# Substitutions in a minibinder against a Sphingomonas peptidase

Target, a peptidase from Sphingomonas: MAIRISRYVLNGIKSLSADAAPREACGLLFGEGATIADFSVTQNVAANPHRHFEIDPAALFAALRAERRGGPRIQGYWHSHPSGDAQPSITDGAMAAPDGKLWAIVAAGEVLCWRAGGEGLHGRFMPVAFVEADEPSV

Starting minibinder, 63 residues: MKVKFSSEKSLDRFKEVNRAVYEQHPELMPDIDKLLNDAEEIEATLSQAFQMILDLIDKALDQ

Modelled complex:
């Protein structure tokens, strides 16, 4: 089943990435099944946010707790590469678990998606295609 | 995300979460401390560690 990402999400993460440059912006992706319908912005707590991202642990804990209470379901993560390269870095691979989560990388006004698993780039990321959706299901 | 912190800021935010959990659930402190030590040893993801903490909290609230 192809991944569907709402235009709202794509435009939102592109806009936030541009605003944060030259720092990496980052956050969470939310949705149901193969659809990504919402996102959040989280503080980038990496030691060098110009070259790396790290999701704020407090934001992650809150999102996991909300998910258990019937809130938005976490489908993955997004972050930006101000360098313009939408491929995950070696550091991204070292930080990622092979958990099947989606990773959306924003670079040069485009978004590429990757699935974290046990193979692919850096032994972790397989590229995945997506289609843009005008509006997610409510 | 693995339980490895790239910065003092990232670690401080993690400690803030744990402190809030301990304040709300002081009876769980030994279980959570053991759980976090085990998670660090096996390089569990941050999400996995937090899920295990939330499992402990939810179990305690059912009592």
């Amino acid at each position: 089943m192809a991944i569907r990402i709402s235009r709202y999400v794509l435009n939102g993460i592109k806009s936030l990435s541009a605003d944060a440059a030259p720092r990496e912006a980052c956050g969470l992706l939310f949705g149901e099944g193969a659809t990504i319908a919402d996102f959040s912005v989280t503080q980038n707590v990496a030691a060098n946010p110009h070259r790396h991202f790290e999701i704020d642990p407090a934001a992650l804990f809150a999102a996991l707790r909300a998910e258990r209470r019937g809130g938005p379901r976490i489908q993955g993560y997004w972050h930006s590469h101000p360098s313009g390269d939408a491929q995950p870095s070696i550091t991204d691979g070292a930080m990622a678990a092979p958990d099947g989560k989606l990773w959306a990388i924003v670079a040069a006004g485009e978004v590429l998606c990757w699935r974290a698993g046990g193979e692919g780039l850096h032994g972790r990321f397989m590229p995945v295609a997506f289609v843009e959706a005008d509006e997610p299901s409510v | 995300m693995k339980v490895k912190f790239s910065s003092e800021k990232s670690l401080d935010r993690f400690k803030e979460v744990n402190r809030a959990v301990y304040e709300q659930h002081p009876e769980l402190m030994p279980d959570i401390d053991k759980l976090l030590n085990d998670a660090e040893e096996i390089e569990a993801t941050l999400s996995q560690a937090f899920q295990m903490i939330l499992d402990l909290i939810d179990k305690a609230l059912d009592q």

The site centered on a helical, largely hydrophobic target patch formed by P57, A58, L60, F61 and L64. Binder helix 1 met it through F14, V17 and V21, and helix 3 through L46, F50 and L54. On one flank, binder residues between S6 and R13 engaged target loops that included Q43, V45, E54 and D56. On the other, binder Q51, D55 and D58 surrounded target R68.

All structures and all effects on binding were computed rather than measured. Each variant was made from the best design so far, termed the parent, and compared with it. Substitutions always refer to the binder.

## 1. V17I/L54D

Binder V17 rested on target A58 and F61, while binder L54 lay against target F61, L64, R65 and R68. The calculation disfavored the variant. The new aspartate formed salt bridges with target R65, R68 and R69 but left L64, and the isoleucine lost target F61. The added charge pairs probably did not repay the lost hydrophobic packing.

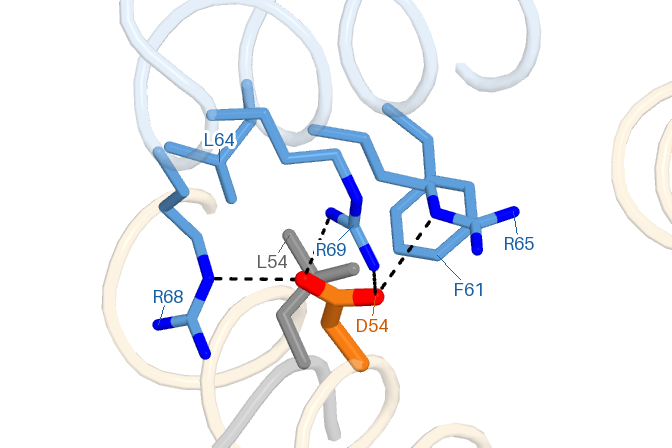
L54D beside target F61, L64, R65, R68 and R69, with the old side chain gray, the new one orange and target residues blue. In every panel, a dashed line is a polar contact in that particular model; the discussion ignores those that don't recur across predictions.

## 2. S10L/D55N

In helix 1, binder S10 touched target V45 and hydrogen-bonded to target E54; in helix 3, D55 formed a salt bridge with target R68. This pair was strongly disfavored, and no reliable binding arrangement was predicted. Leucine cannot supply the serine's hydrogen bond and asparagine carries no charge, so both polar flanks may have suffered.

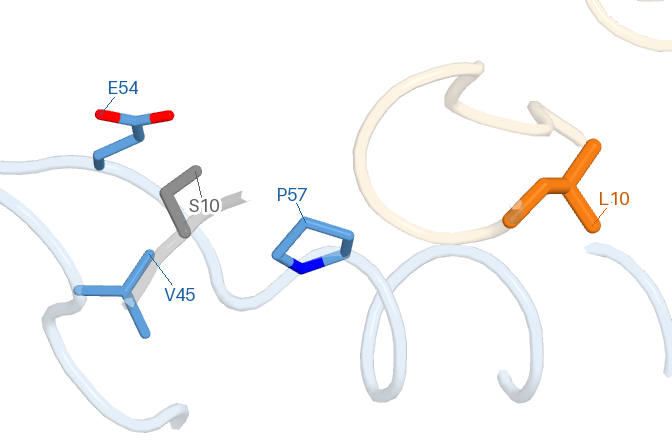
S10L overlaid on the parent's pose, near target V45, E54 and P57.

## 3. F50R/D55Q

Binder F50 covered target P57, L60, F61 and L64, and binder D55 paired with target R68. The calculation strongly disfavored the substitutions and could not place the binder with confidence. Putting a charge on the hydrophobic patch was a plausible cause, although neutralizing a partner of target R68 could also have contributed.

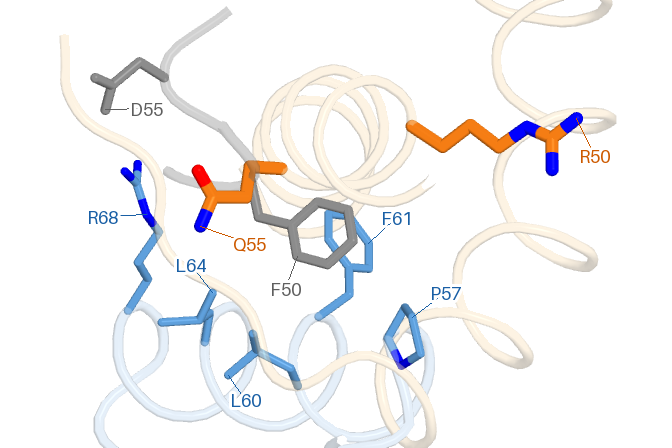
F50R/D55Q overlaid on the parent's pose, with target P57, L60, F61, L64 and R68.

## 4. S47A/Q51N

In binder helix 3, S47 grazed target L60 and L64, while Q51 hydrogen-bonded to target R68. The variant was favored and became the parent.

The asparagine preserved the bonding to target R68, and the alanine lay loosely against target L60, L64 and Y77. Elsewhere, binder K4 gained a hydrogen bond to the backbone of target A94, while some packing was lost, including binder L46 against target L60. Alanine may have suited both the helix and its nonpolar neighbors better than serine, but neither substitution was tested alone.

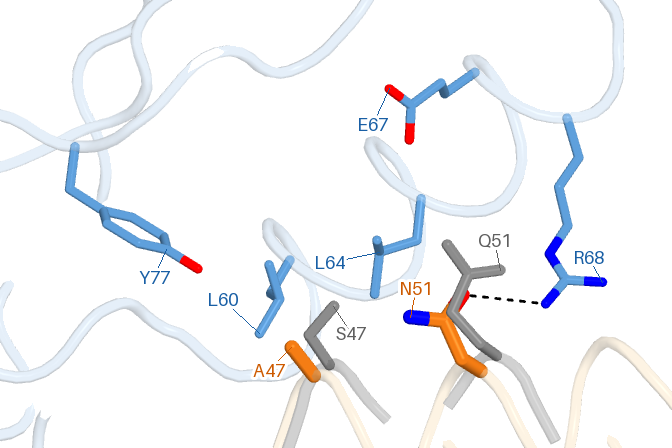
S47A/Q51N with target L60, L64, E67, R68 and Y77.

## 5. K9E/T45S

Binder K9, in helix 1, leaned on target V45, and the binder loop residue T45 on target A97. The calculation disfavored this combination. The glutamate hydrogen-bonded to target Q43, but the serine only skimmed target A97 and D99. Losing the threonine methyl group may have cost useful packing, despite new contacts from binder M1.

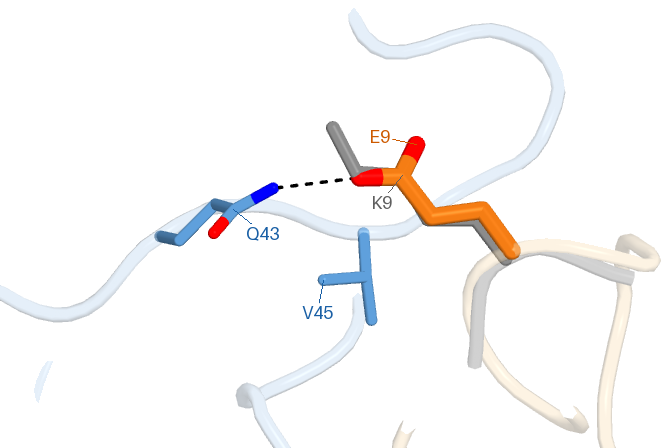
K9E beside target Q43 and V45.

## 6. F50I/L54W

Binder F50 and L54 together spanned target P57, L60, F61, L64, R65 and R68. Their replacement was strongly disfavored. The isoleucine did not reach target P57, and the tryptophan lost target L64. Both side chains remained hydrophobic, which suggested that the patch depended on shape as well as nonpolar character.

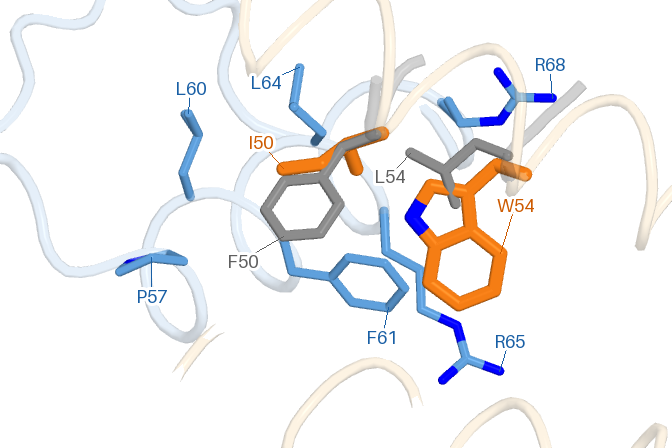
F50I/L54W against target P57, L60, F61, L64, R65 and R68.

## 7. F5Y/N51D

The binder loop residue F5 made marginal contact with target E54 and M95, and binder N51 hydrogen-bonded to target R68. The calculation was essentially indifferent to the change, and the parent was retained. The tyrosine stayed peripheral, near target E54, while the aspartate formed a salt bridge with target R68. That arginine already had acidic partners, so another may have added little.

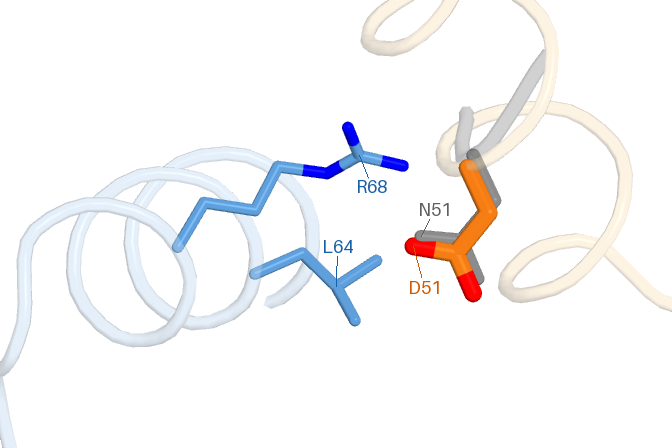
N51D beside target L64 and R68.

## 8. F5V/A47L

Binder F5 brushed target E54 and M95, and binder A47 sat just within reach of target L60, L64 and Y77. The variant was disfavored. The leucine settled against target L64, whereas the valine had no lasting contact with the target. The contacts did not clearly explain the result, since packing was gained and little was lost.

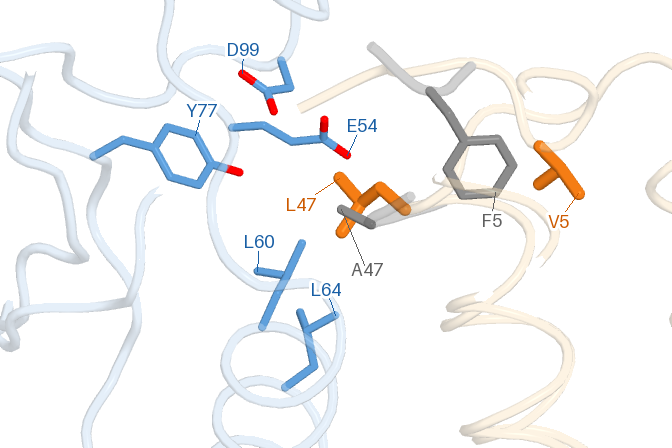
F5V/A47L with target E54, L60, L64, Y77 and D99.

## 9. S7T/L54F

In the binder's N-terminal loop, S7 hydrogen-bonded to the backbone of target V45 and touched target A46 and A47. Binder L54 met target F61, L64, R65 and R68. The calculation strongly disfavored the pair and yielded no dependable pose. Both substitutions added bulk, which one or both sites may have been unable to accommodate.

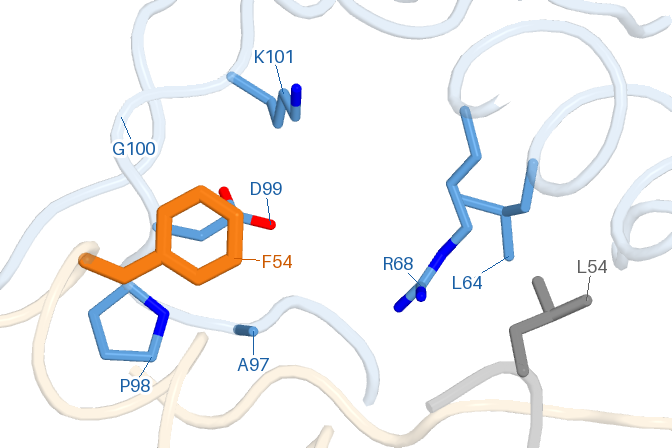
L54F overlaid on the parent's pose, with target L64, R68 and A97 through K101.

## 10. R13M/V21T

Along binder helix 1, R13 formed a salt bridge with target D56 and lay on target P57, while V21 contacted target F61. These substitutions were disfavored. The methionine packed against target V45, D56 and P57 without a charge pair, and the threonine hardly reached target F61. The missing salt bridge, the looser nonpolar contact or both were likely responsible.

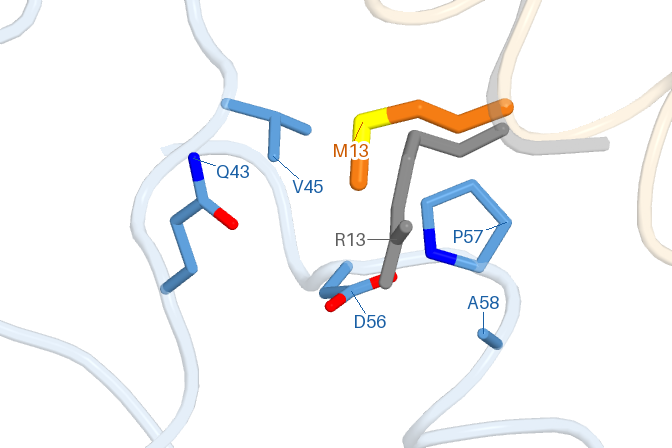
R13M among target Q43, V45, D56, P57 and A58.

## 11. K9E/R13Y

Binder K9 touched target V45, and binder R13 engaged target D56 and P57. Here the calculation strongly disfavored the variant. The new residues still met target V45 and P57, but the salt bridge was gone, and binder V17 and V21 lost contact with target A58 and F61, respectively. Removing positive charge near the acidic target loop may have loosened helix 1.

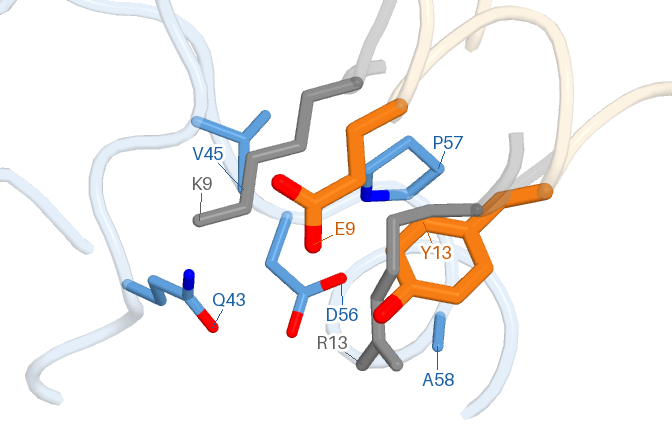
K9E/R13Y with target Q43, V45, D56, P57 and A58.

## 12. F5D/L61F

Binder F5 lay at the margin of target E54 and M95, and binder L61, late in helix 3, had no persistent target contact. The variant was strongly disfavored, and its placement was uncertain. Repulsion between the aspartate and target E54 was one possible cause, and disturbance of the binder's fold was another.

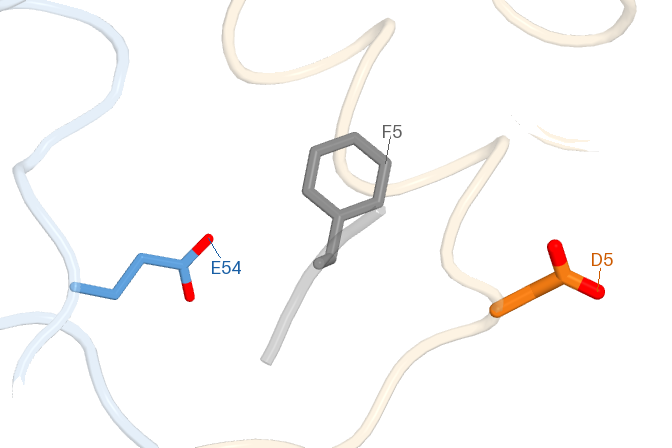
F5D overlaid on the parent's pose, near target E54.

## 13. F5L/K9E

In the parent, binder F5 lightly touched target E54 and M95, and binder K9 rested on target V45. The calculation favored this variant, which became the new parent.

The leucine only grazed target E54. The glutamate retained target V45 and hydrogen-bonded to target Q43, while binder R13 gained its own hydrogen bond to that glutamine and packing against target V45 and D56. Binder E9 may have helped orient R13, one helical turn away. K9E had also appeared in disfavored variants 5 and 11, however, so the accompanying substitution evidently mattered.

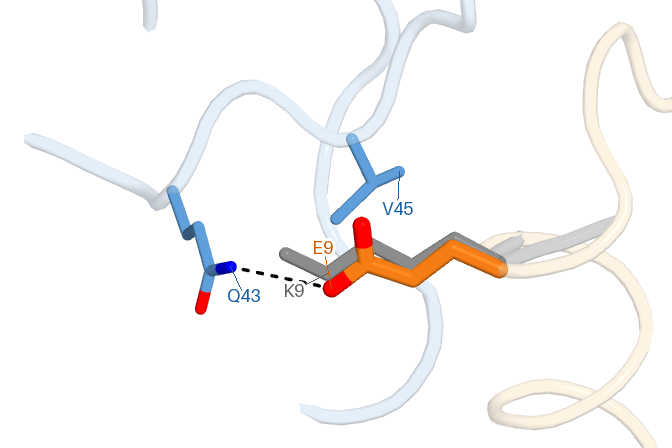
K9E with target Q43 and V45.

## 14. E43S/Q48E

The binder loop residue E43 had no regular partner on the target, and binder Q48, in helix 3, just reached target A97. Substituting both was strongly disfavored. The serine remained off the interface and the glutamate packed against target A97, but binder R13 lost its recently gained contacts with target Q43, V45 and D56. The effect appeared indirect, as the local contacts did not account for it.

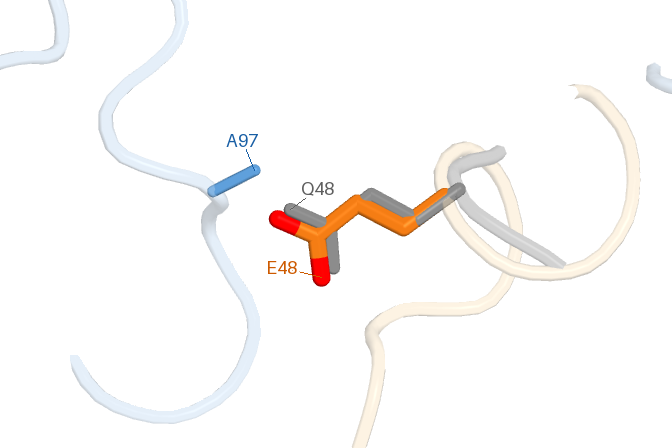
Q48E beside target A97.

## 15. L5F/M29R

Binder L5 was in faint contact with target E54, whereas binder M29, in helix 2, lay outside the interface. The calculation disfavored the pair. The restored phenylalanine brushed target E54 and M95, and the arginine found no stable target partner. A preference for leucine at position 5 or a cost within the binder's fold was possible, but the contacts established neither.

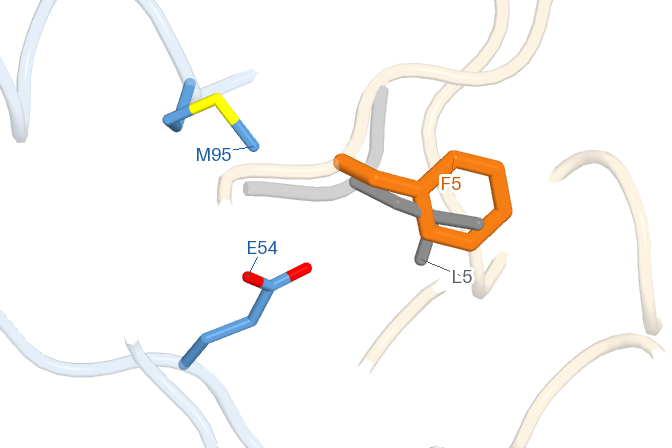
L5F near target E54 and M95.

## 16. Q24E/H25Y

At the end of binder helix 1, Q24 scarcely touched target R65, and the adjacent loop residue H25 made no consistent target contact. The variant was disfavored. Both new residues engaged target R65, the glutamate by a salt bridge and the tyrosine by a hydrogen bond, while binder R13 lost target Q43 and V45. Bonds at the rim, where water competes, may have been worth less than those contacts.

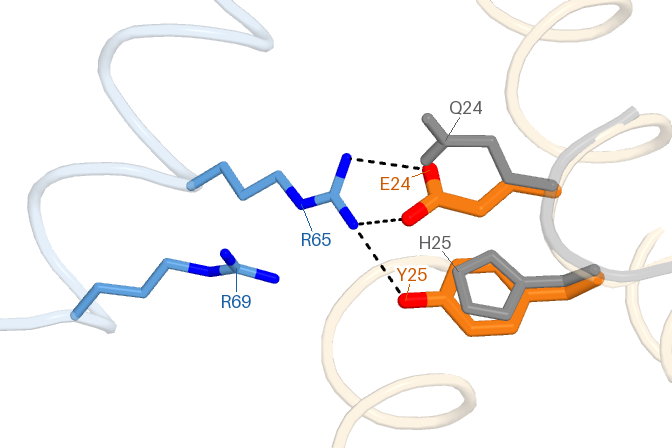
Q24E/H25Y with target R65 and R69.

## 17. F14H/F50A

Binder F14 and F50 both lay against target P57, with F50 also covering target L60, F61 and L64. The calculation strongly disfavored replacing them. The histidine made no sustained contact, and the alanine kept only target F61. The binder shifted, and its K4, S6 and S7 lost hydrogen bonds to the target. One or both phenylalanines had probably anchored the pose.

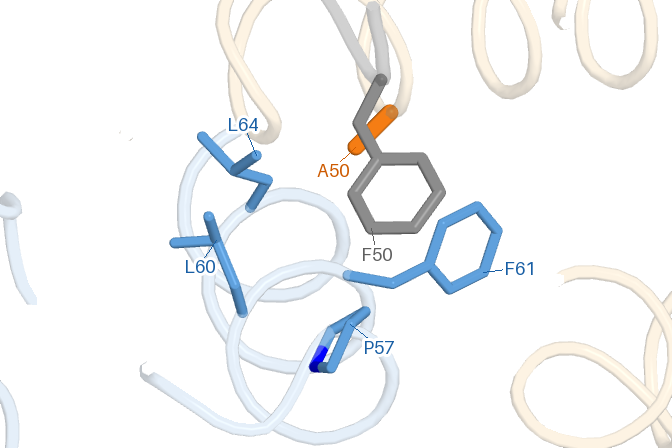
F50A against target P57, L60, F61 and L64.

## 18. L5F/Q24E

Binder L5 and Q24 made only glancing contacts, with target E54 and R65, respectively. This combination was strongly disfavored. The phenylalanine skimmed target E54 and P57, and the glutamate again paired with target R65. However, binder K4 lost target A94 and M95, and binder R13 lost target V45. As in variant 16, the new salt bridge apparently did not offset losses elsewhere.

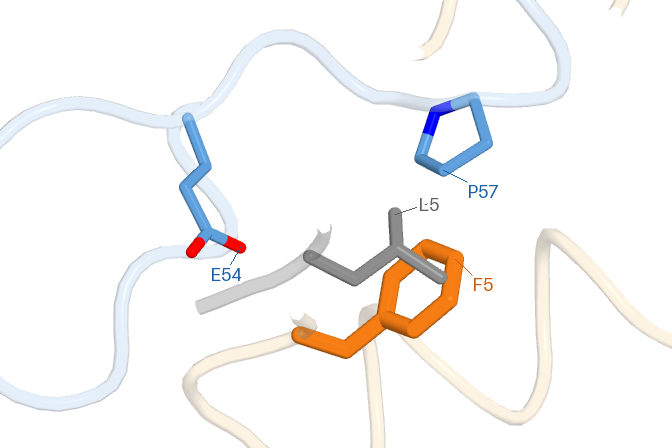
L5F near target E54 and P57.

## Final design and target preferences

The best design was variant 13, which carried F5L/K9E/S47A/Q51N and was strongly favored over the start by the calculation.

Final sequence: MKVKLSSEESLDRFKEVNRAVYEQHPELMPDIDKLLNDAEEIEATLAQAFNMILDLIDKALDQ

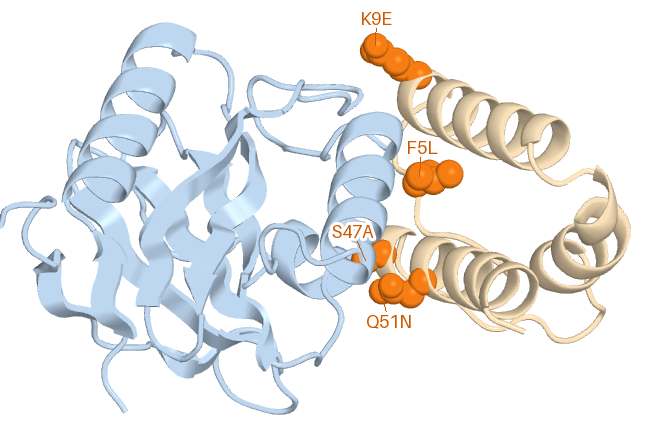
The final complex, with the target pale blue, the binder pale orange and side chains that differ from the start as orange spheres.

The predictions favored closely fitted hydrophobic side chains over target P57, A58, L60, F61 and L64: phenylalanine at binder positions 14 and 50, leucine at 46 and 54, and valine at 17 and 21. A small alanine at binder position 47 suited the edge of this patch.

Around that core, they favored a polar network. Binder R13 paired with target D56 and, like binder E9, bonded to target Q43. Small serines at binder positions 6, 7 and 10 held target E54 and the V45 backbone, while binder K4 reached the backbone of target A94. Target R68 was met by an amide at binder position 51 and aspartates at 55 and 58.

Because substitutions came in pairs, preferences at single positions remained inferences. The predictions argued against placing charge or a differently shaped side chain at binder positions 50 and 54, removing the charge from binder R13 or D55, and adding salt bridges to target R65 at the expense of existing packing.